Student: The target is a DUF2845 domain-containing protein: MNLRALLCLPLLLALGNAQASSTLRCNSNLISLDDTTNEVLDKCGEPISRTDLGFKEVVDEYYRRNEVRVEEWVYGPRNGMYQFLRFEGNRLRNIDSKRGN

The starting nanobody, numbered sequentially like the target, is: QVQLQESGGGLVQPGGSLRLSCAASGFTIGDKNMSWVRQAPGEGREWVSYIESGDGSLYYARSVKGRFTIARDNVKNTLYLLMDSLKSDDTAVYYCARSDNDIMAPDYFDHWGQGTQVTVSS

The two are predicted to dock like this:
Amino acid sequence: MNLRALLCLPLLLALGNAQASSTLRCNSNLISLDDTTNEVLDKCGEPISRTDLGFKEVVDEYYRRNEVRVEEWVYGPRNGMYQFLRFEGNRLRNIDSKRGN
Amino acid sequence: QVQLQESGGGLVQPGGSLRLSCAASGFTIGDKNMSWVRQAPGEGREWVSYIESGDGSLYYARSVKGRFTIARDNVKNTLYLLMDSLKSDDTAVYYCARSDNDIMAPDYFDHWGQGTQVTVSS
Repeated sequence: MNLRALLCLPLLLALGNAQASSTLRCNSNLISLDDTTNEVLDKCGEPISRTDLGFKEVVDEYYRRNEVRVEEWVYGPRNGMYQFLRFEGNRLRNIDSKRGN
Repeated sequence: QVQLQESGGGLVQPGGSLRLSCAASGFTIGDKNMSWVRQAPGEGREWVSYIESGDGSLYYARSVKGRFTIARDNVKNTLYLLMDSLKSDDTAVYYCARSDNDIMAPDYFDHWGQGTQVTVSS
């Protein structure tokens, strides 16, 4: 017995790509999570749409319920791909990419 | 097979209350982002409320803030929408929807229920 058992790691590290991006390149700039709406606008220009998503409930350090405004900006298409940026309290919290219909 | 089944709609007077339920099967409801979306006759779909998977962060459209409450019961695998202070503008078919990503636009939700009618009239 011996072998070459090493190839037995069929690595499915081909995990799904559900990971949200932590950065996005646009033009010659890079934006990242926690950037402000103005920073993203300066670096990436105007989105093709902006949508008011209402409010997110948050709990402060005194356990009081507060709310922050939520909006979504869309960039693209580039090669059929759209970029969805969610801002909460004017800070970038999520970047997702999806092929358009 | 993933399925979502809404219930609890009906006819109520302005100022009234309803509780909508959405029974989920084929997946564990706490593992996915879940939404309520409504559509009035002749209108597009309007996102109403959303609960994130995991820790359950809650989001509400401006039009329903303070009147509607989204809740999730992981033991019964059921999503709820508690609606108070109903107005005629709330008349719509209400849908429960699931999302596999963090995009909150309804066009990107992957599973939908059949809808339940809510009618608010005097």

All structures and binding outcomes here are computed predictions, not measurements.

The first candidate changes the binder's asparagine 101 to glycine in CDR3, where the asparagine only grazes target Lys98. Would that be expected to raise or lower binding?

Tutor: Neither; binding is likely unchanged, so the start remains the incumbent. Gly101 brushes target Ala18 and Asp96. Binder Asp100 gains contacts with target Ala18 and Lys98 while binder Tyr108 leaves that lysine, perhaps an even trade.

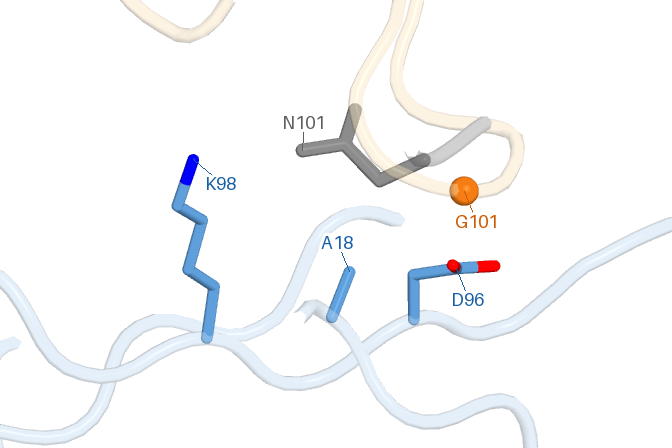
Asparagine 101 (gray) to glycine (orange), with target Ala18, Asp96 and Lys98 (blue). Dashes in these pictures mark polar contacts in a single prediction; a bond that most other predictions lack is treated as absent in the text.

Student: In CDR2, Tyr59 rests against target Lys56, Val70 and Glu88, and hydrogen-bonds to the glutamate. Will tyrosine 59 to asparagine let the binder engage more strongly?

Tutor: No, far less strongly, by prediction. No reliable pose emerges, but a small amide probably cannot cover the surface the ring does.

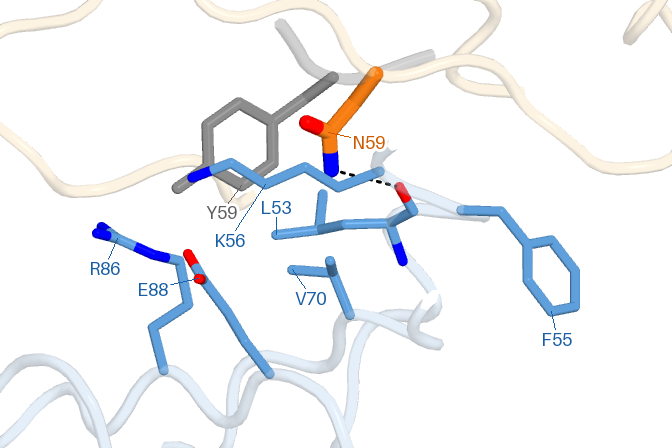
Tyrosine 59 to asparagine, with target Lys56, Val70 and Glu88.

Student: What's the binding outcome of tyrosine 59 to lysine, replacing the same ring beside target Glu88?

Tutor: A large predicted reduction, with no trustworthy pose. Lysine could in principle pair with that glutamate, but a flexible charged chain seems a poor substitute for a flat ring.

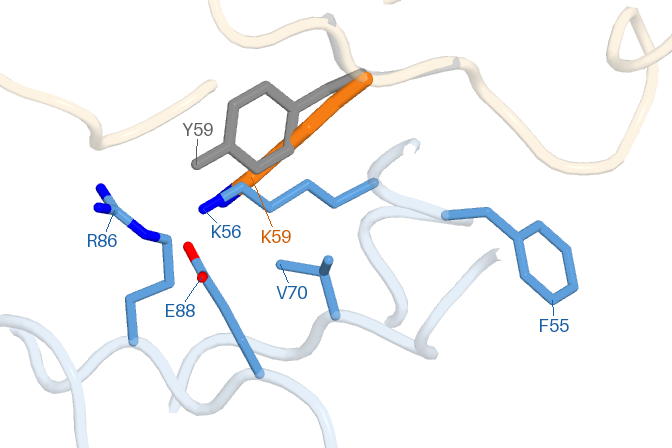
Tyrosine 59 to lysine, laid onto the earlier design's pose, with target Lys56, Val70 and Glu88.

Student: Ile103 in CDR3 lies against target Phe84, Asp96 and Lys98. Would isoleucine 103 to tryptophan be expected to raise or lower binding?

Tutor: Lower it, most likely. Tryptophan keeps Phe84 and hydrogen-bonds to Asp96, but gives up Lys98. Binder Trp47 also leaves target Leu53, and binder Glu52 loses its salt bridge to target Arg86, suggesting that the bulk shifts the wider interface.

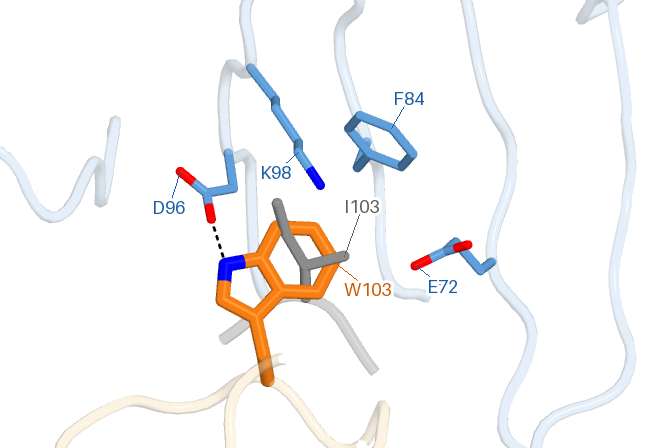
Isoleucine 103 to tryptophan, with target Phe84, Asp96 and Lys98.

Student: Gly30 in CDR1 has no lasting contact with the target. Will glycine 30 to aspartate make the binder hold more strongly?

Tutor: No, about as strongly in the model. Aspartate finds no partner either, probably because it lies outside the interface. Binder Met104 picks up target Arg86, without evident benefit.

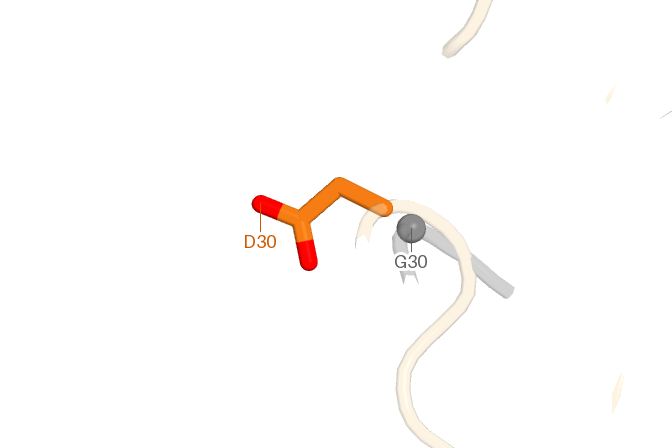
Glycine 30 to aspartate, with no target residue near enough to draw.

Student: Back at the CDR2 ring that meets target Lys56, Val70 and Glu88, what comes of tyrosine 59 to arginine?

Tutor: A large reduction in predicted binding. The pose is too uncertain to read, though positive charge again appears unable to replace the ring's fit.

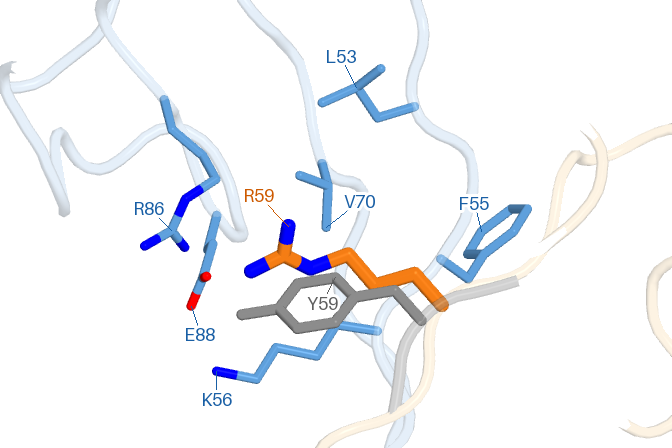
Tyrosine 59 to arginine, with target Lys56, Val70 and Glu88.

Student: Relative to the incumbent, would isoleucine 103 to methionine, at the contact with target Phe84, Asp96 and Lys98, be expected to raise or lower binding?

Tutor: Most likely lower it. Methionine retains Phe84 and Asp96 but not Lys98, and binder Met104 loses its backbone hydrogen bond to target Glu72. Taken with tryptophan, this suggests the site prefers isoleucine's compact, branched shape.

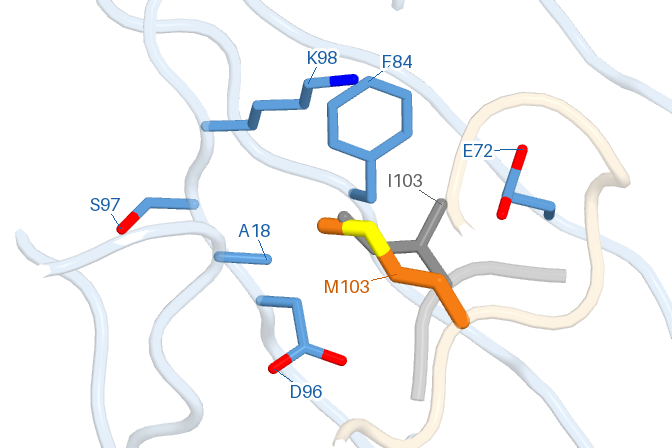
Isoleucine 103 to methionine, with target Glu72, Phe84, Asp96 and Lys98.

Student: Asp102 in CDR3 touches target Asn94 and makes backbone hydrogen bonds with target Arg86 and Asp96, close to the latter's negative charge. Will aspartate 102 to tyrosine let the binder engage more strongly?

Tutor: Yes, more strongly by prediction, and this becomes the incumbent. Tyr102 keeps the Asn94 contact and the backbone bond to Asp96, though not the bond to Arg86. Relief of charge repulsion is the likely reason; binder Glu52 also no longer sits close to target Glu88.

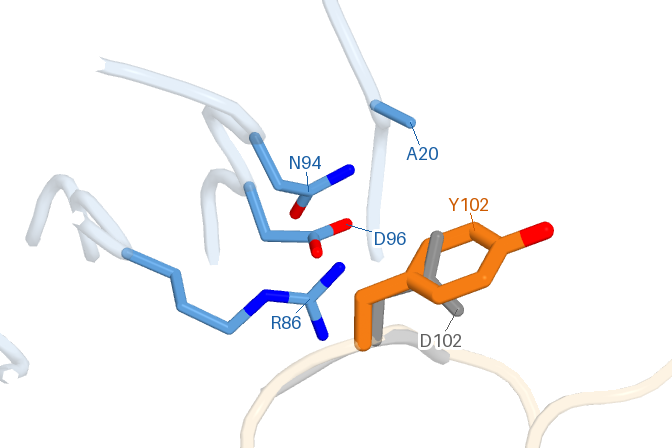
Aspartate 102 to tyrosine, with target Arg86, Asn94 and Asp96.

Student: With Tyr102 carried forward, what's the outcome of tyrosine 59 to histidine, where the binder meets target Lys56, Val70 and Glu88?

Tutor: No meaningful shift in predicted binding, so Tyr59 stays. Histidine contacts only Lys56, which also gains a salt bridge from binder Glu52, although Glu52 again nears target Glu88. A flat aromatic ring may matter more here than tyrosine's hydrogen bond.

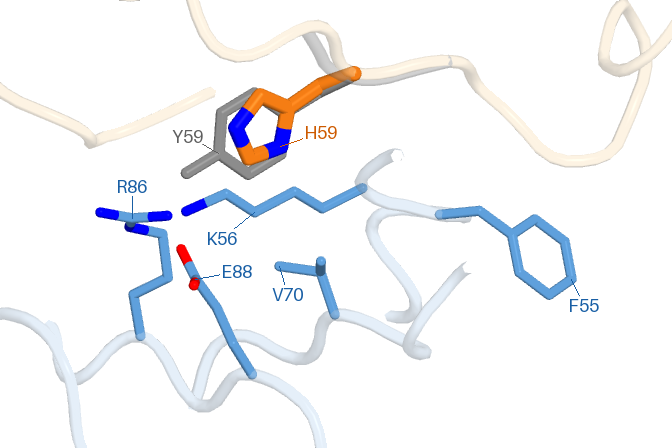
Tyrosine 59 to histidine, with target Lys56, Val70 and Glu88.

Student: Ala105 in CDR3 hardly reaches target Glu72. Would alanine 105 to leucine be expected to raise or lower binding?

Tutor: Raise it, most likely, and Leu105 joins Tyr102 in the incumbent. Leucine settles against target Thr51 and Phe84, while binder Met104 gains target Arg86. The larger nonpolar side chain probably covers strand surface that alanine leaves open.

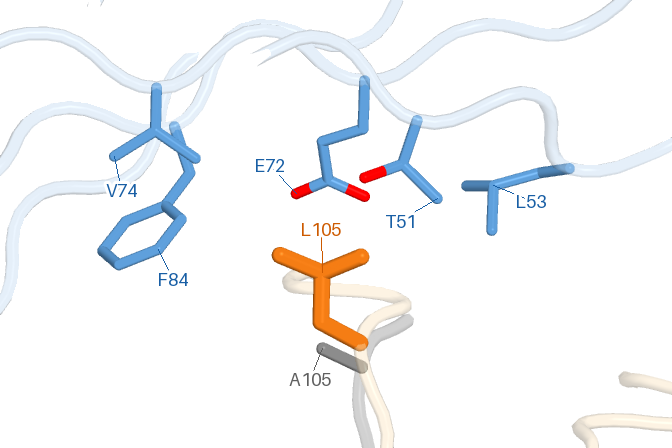
Alanine 105 to leucine, with target Thr51, Glu72 and Phe84.

Student: Leu58 in CDR2 hydrogen-bonds to target Glu57, backbone to backbone. Will leucine 58 to alanine strengthen binding?

Tutor: No, modelled binding is about as strong, and leucine stays. The bond survives, presumably because it needs no particular side chain. A new salt bridge between binder Asp110 and target Lys98 brings no clear advantage.

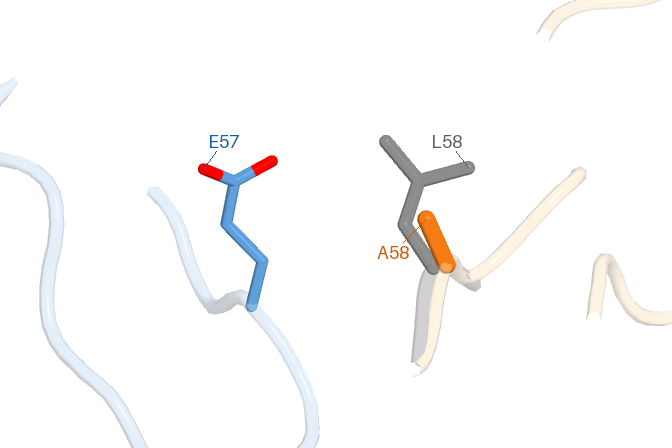
Leucine 58 to alanine, with target Glu57.

Student: Met104 in CDR3 lies against target Leu53 and Arg86, with a backbone hydrogen bond to target Glu72. What's the binding outcome of methionine 104 to valine?

Tutor: A large predicted reduction. Valine keeps only Leu53, and among other rearrangements binder Leu105 loses target Thr51. A short, branched side chain may lack the reach to seat this loop.

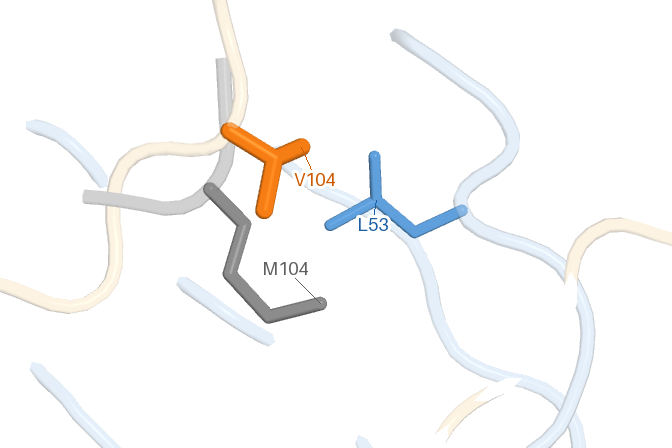
Methionine 104 to valine, the old binder laid onto the new pose, with target Leu53.

Student: Binder Leu105 contacts target Thr51 and Phe84. Would leucine 105 to isoleucine be expected to raise or lower binding?

Tutor: Probably lower it. Isoleucine keeps Phe84 but trades Thr51 for target Glu72, and binder Met104 loses target Arg86. These side chains are isomers, so the position of the branch seems to matter.

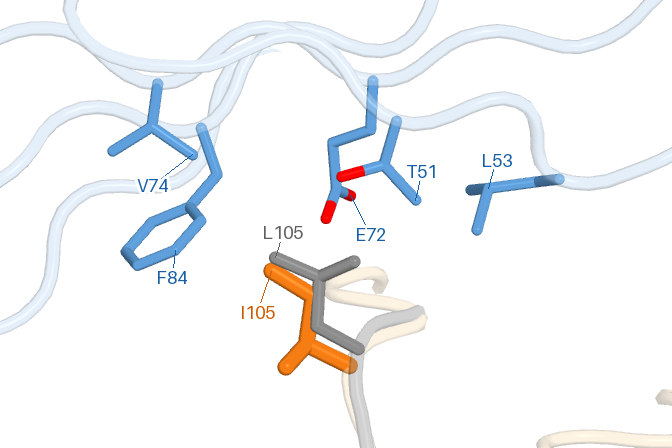
Leucine 105 to isoleucine, with target Thr51, Glu72 and Phe84.

Student: In the incumbent, Asn101 only skims target Asp96 and Lys98. Will asparagine 101 to glycine, now alongside Tyr102 and Leu105, let the binder engage more strongly?

Tutor: Yes, more strongly in the model, and the change is kept. Glycine itself just brushes target Ala18 and Asp96, but binder Asp100 now nestles against target Asn17 and Ala18, hydrogen-bonding to the latter's backbone. Glycine may free its neighbor to reach that target loop. Binder Tyr108 loses no contact this time, which might explain why the same change is neutral in the starting design.

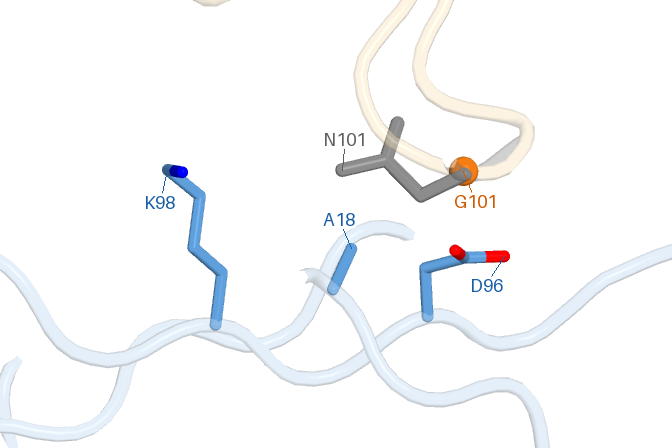
Asparagine 101 to glycine, with target Ala18, Asp96 and Lys98.

Student: What results from methionine 104 to arginine, at the binder's contact with target Leu53, Arg86 and Glu72?

Tutor: A large drop in predicted binding. Arginine makes no stable contact, and binder Asp100 loses target Asn17 and Ala18. Length alone seems insufficient: a positive charge probably suits neither nonpolar Leu53 nor positive Arg86.

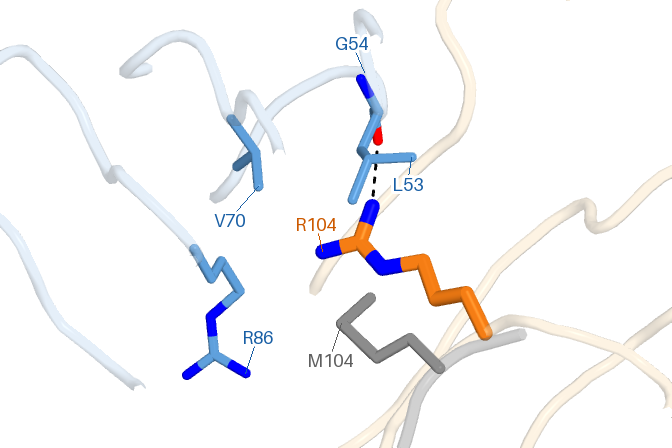
Methionine 104 to arginine, the old binder laid onto the new pose, with target Leu53, Val70 and Arg86.

Student: Binder Tyr59 still sits against target Lys56, Val70 and Glu88. Would tyrosine 59 to aspartate be expected to raise or lower binding?

Tutor: Lower it greatly, most likely. There is no dependable pose to inspect, but aspartate removes the ring and might also repel Glu88.

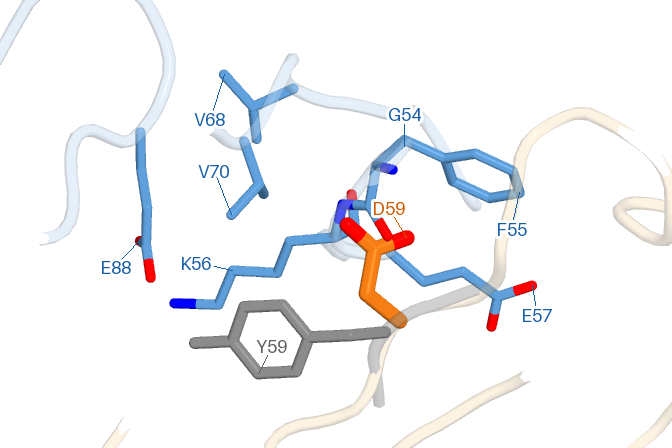
Tyrosine 59 to aspartate, laid onto the earlier design's pose, with target Lys56, Val70 and Glu88.

Student: Binder Leu105 now touches target Thr51, Leu53, Glu72 and Phe84. Will leucine 105 to threonine let it engage more strongly?

Tutor: No, less strongly, by prediction. Threonine hydrogen-bonds to Glu72 through both backbone and side chain, which apparently cannot repay the lost packing. Binder Glu52 also comes near the like charge of target Glu88.

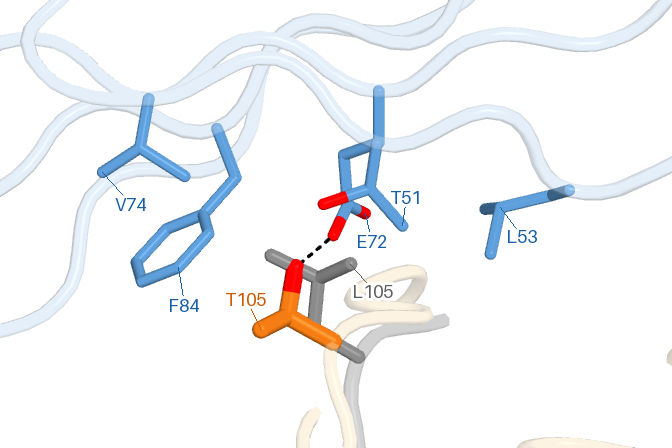
Leucine 105 to threonine, with target Thr51, Leu53, Glu72 and Phe84.

Student: Which candidate is best overall?

Tutor: The one combining asparagine 101 to glycine, aspartate 102 to tyrosine and alanine 105 to leucine. It is predicted to bind far better than the start, with a confidently modelled interface: QVQLQESGGGLVQPGGSLRLSCAASGFTIGDKNMSWVRQAPGEGREWVSYIESGDGSLYYARSVKGRFTIARDNVKNTLYLLMDSLKSDDTAVYYCARSDGYIMLPDYFDHWGQGTQVTVSS

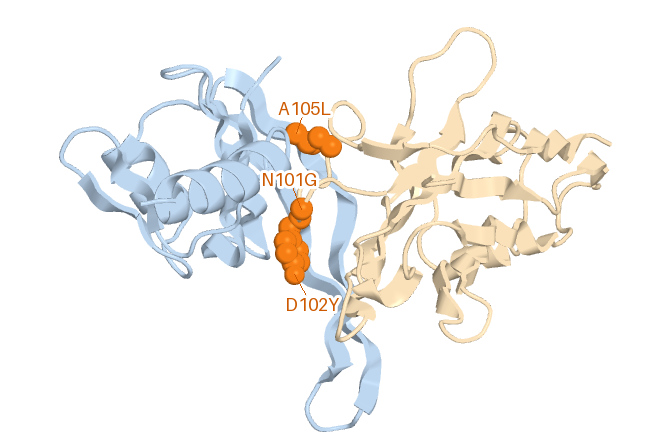
The whole final complex, target pale blue and binder pale orange, with side chains that differ from the start as orange spheres.

Student: What does this target want from a binder?

Tutor: The predictions favor closely fitted nonpolar side chains in CDR3 against the target's strands: compact Ile103 on target Phe84 and Lys98, long, uncharged Met104 on target Leu53 and Arg86, and Leu105 across target Thr51, Leu53, Glu72 and Phe84. They also favor neutral Tyr102 near target Asp96 and, in that setting, Gly101, which seems to help binder Asp100 reach the target loop.

In CDR2 they favor an aromatic ring at 59, tyrosine or histidine. Nearby, binder Leu58 and Tyr60 pair backbones with target Glu57 and Phe55, while binder Glu52, Arg62 and Lys65 form salt bridges with target Arg86, Asp52 and Glu67, respectively, though no candidate tests those bridges directly.

On the binder, the predictions argue against losing the ring at 59, an acid at 102, longer or bulkier residues at 103, short or positive ones at 104, and small side chains or branching next to the backbone at 105.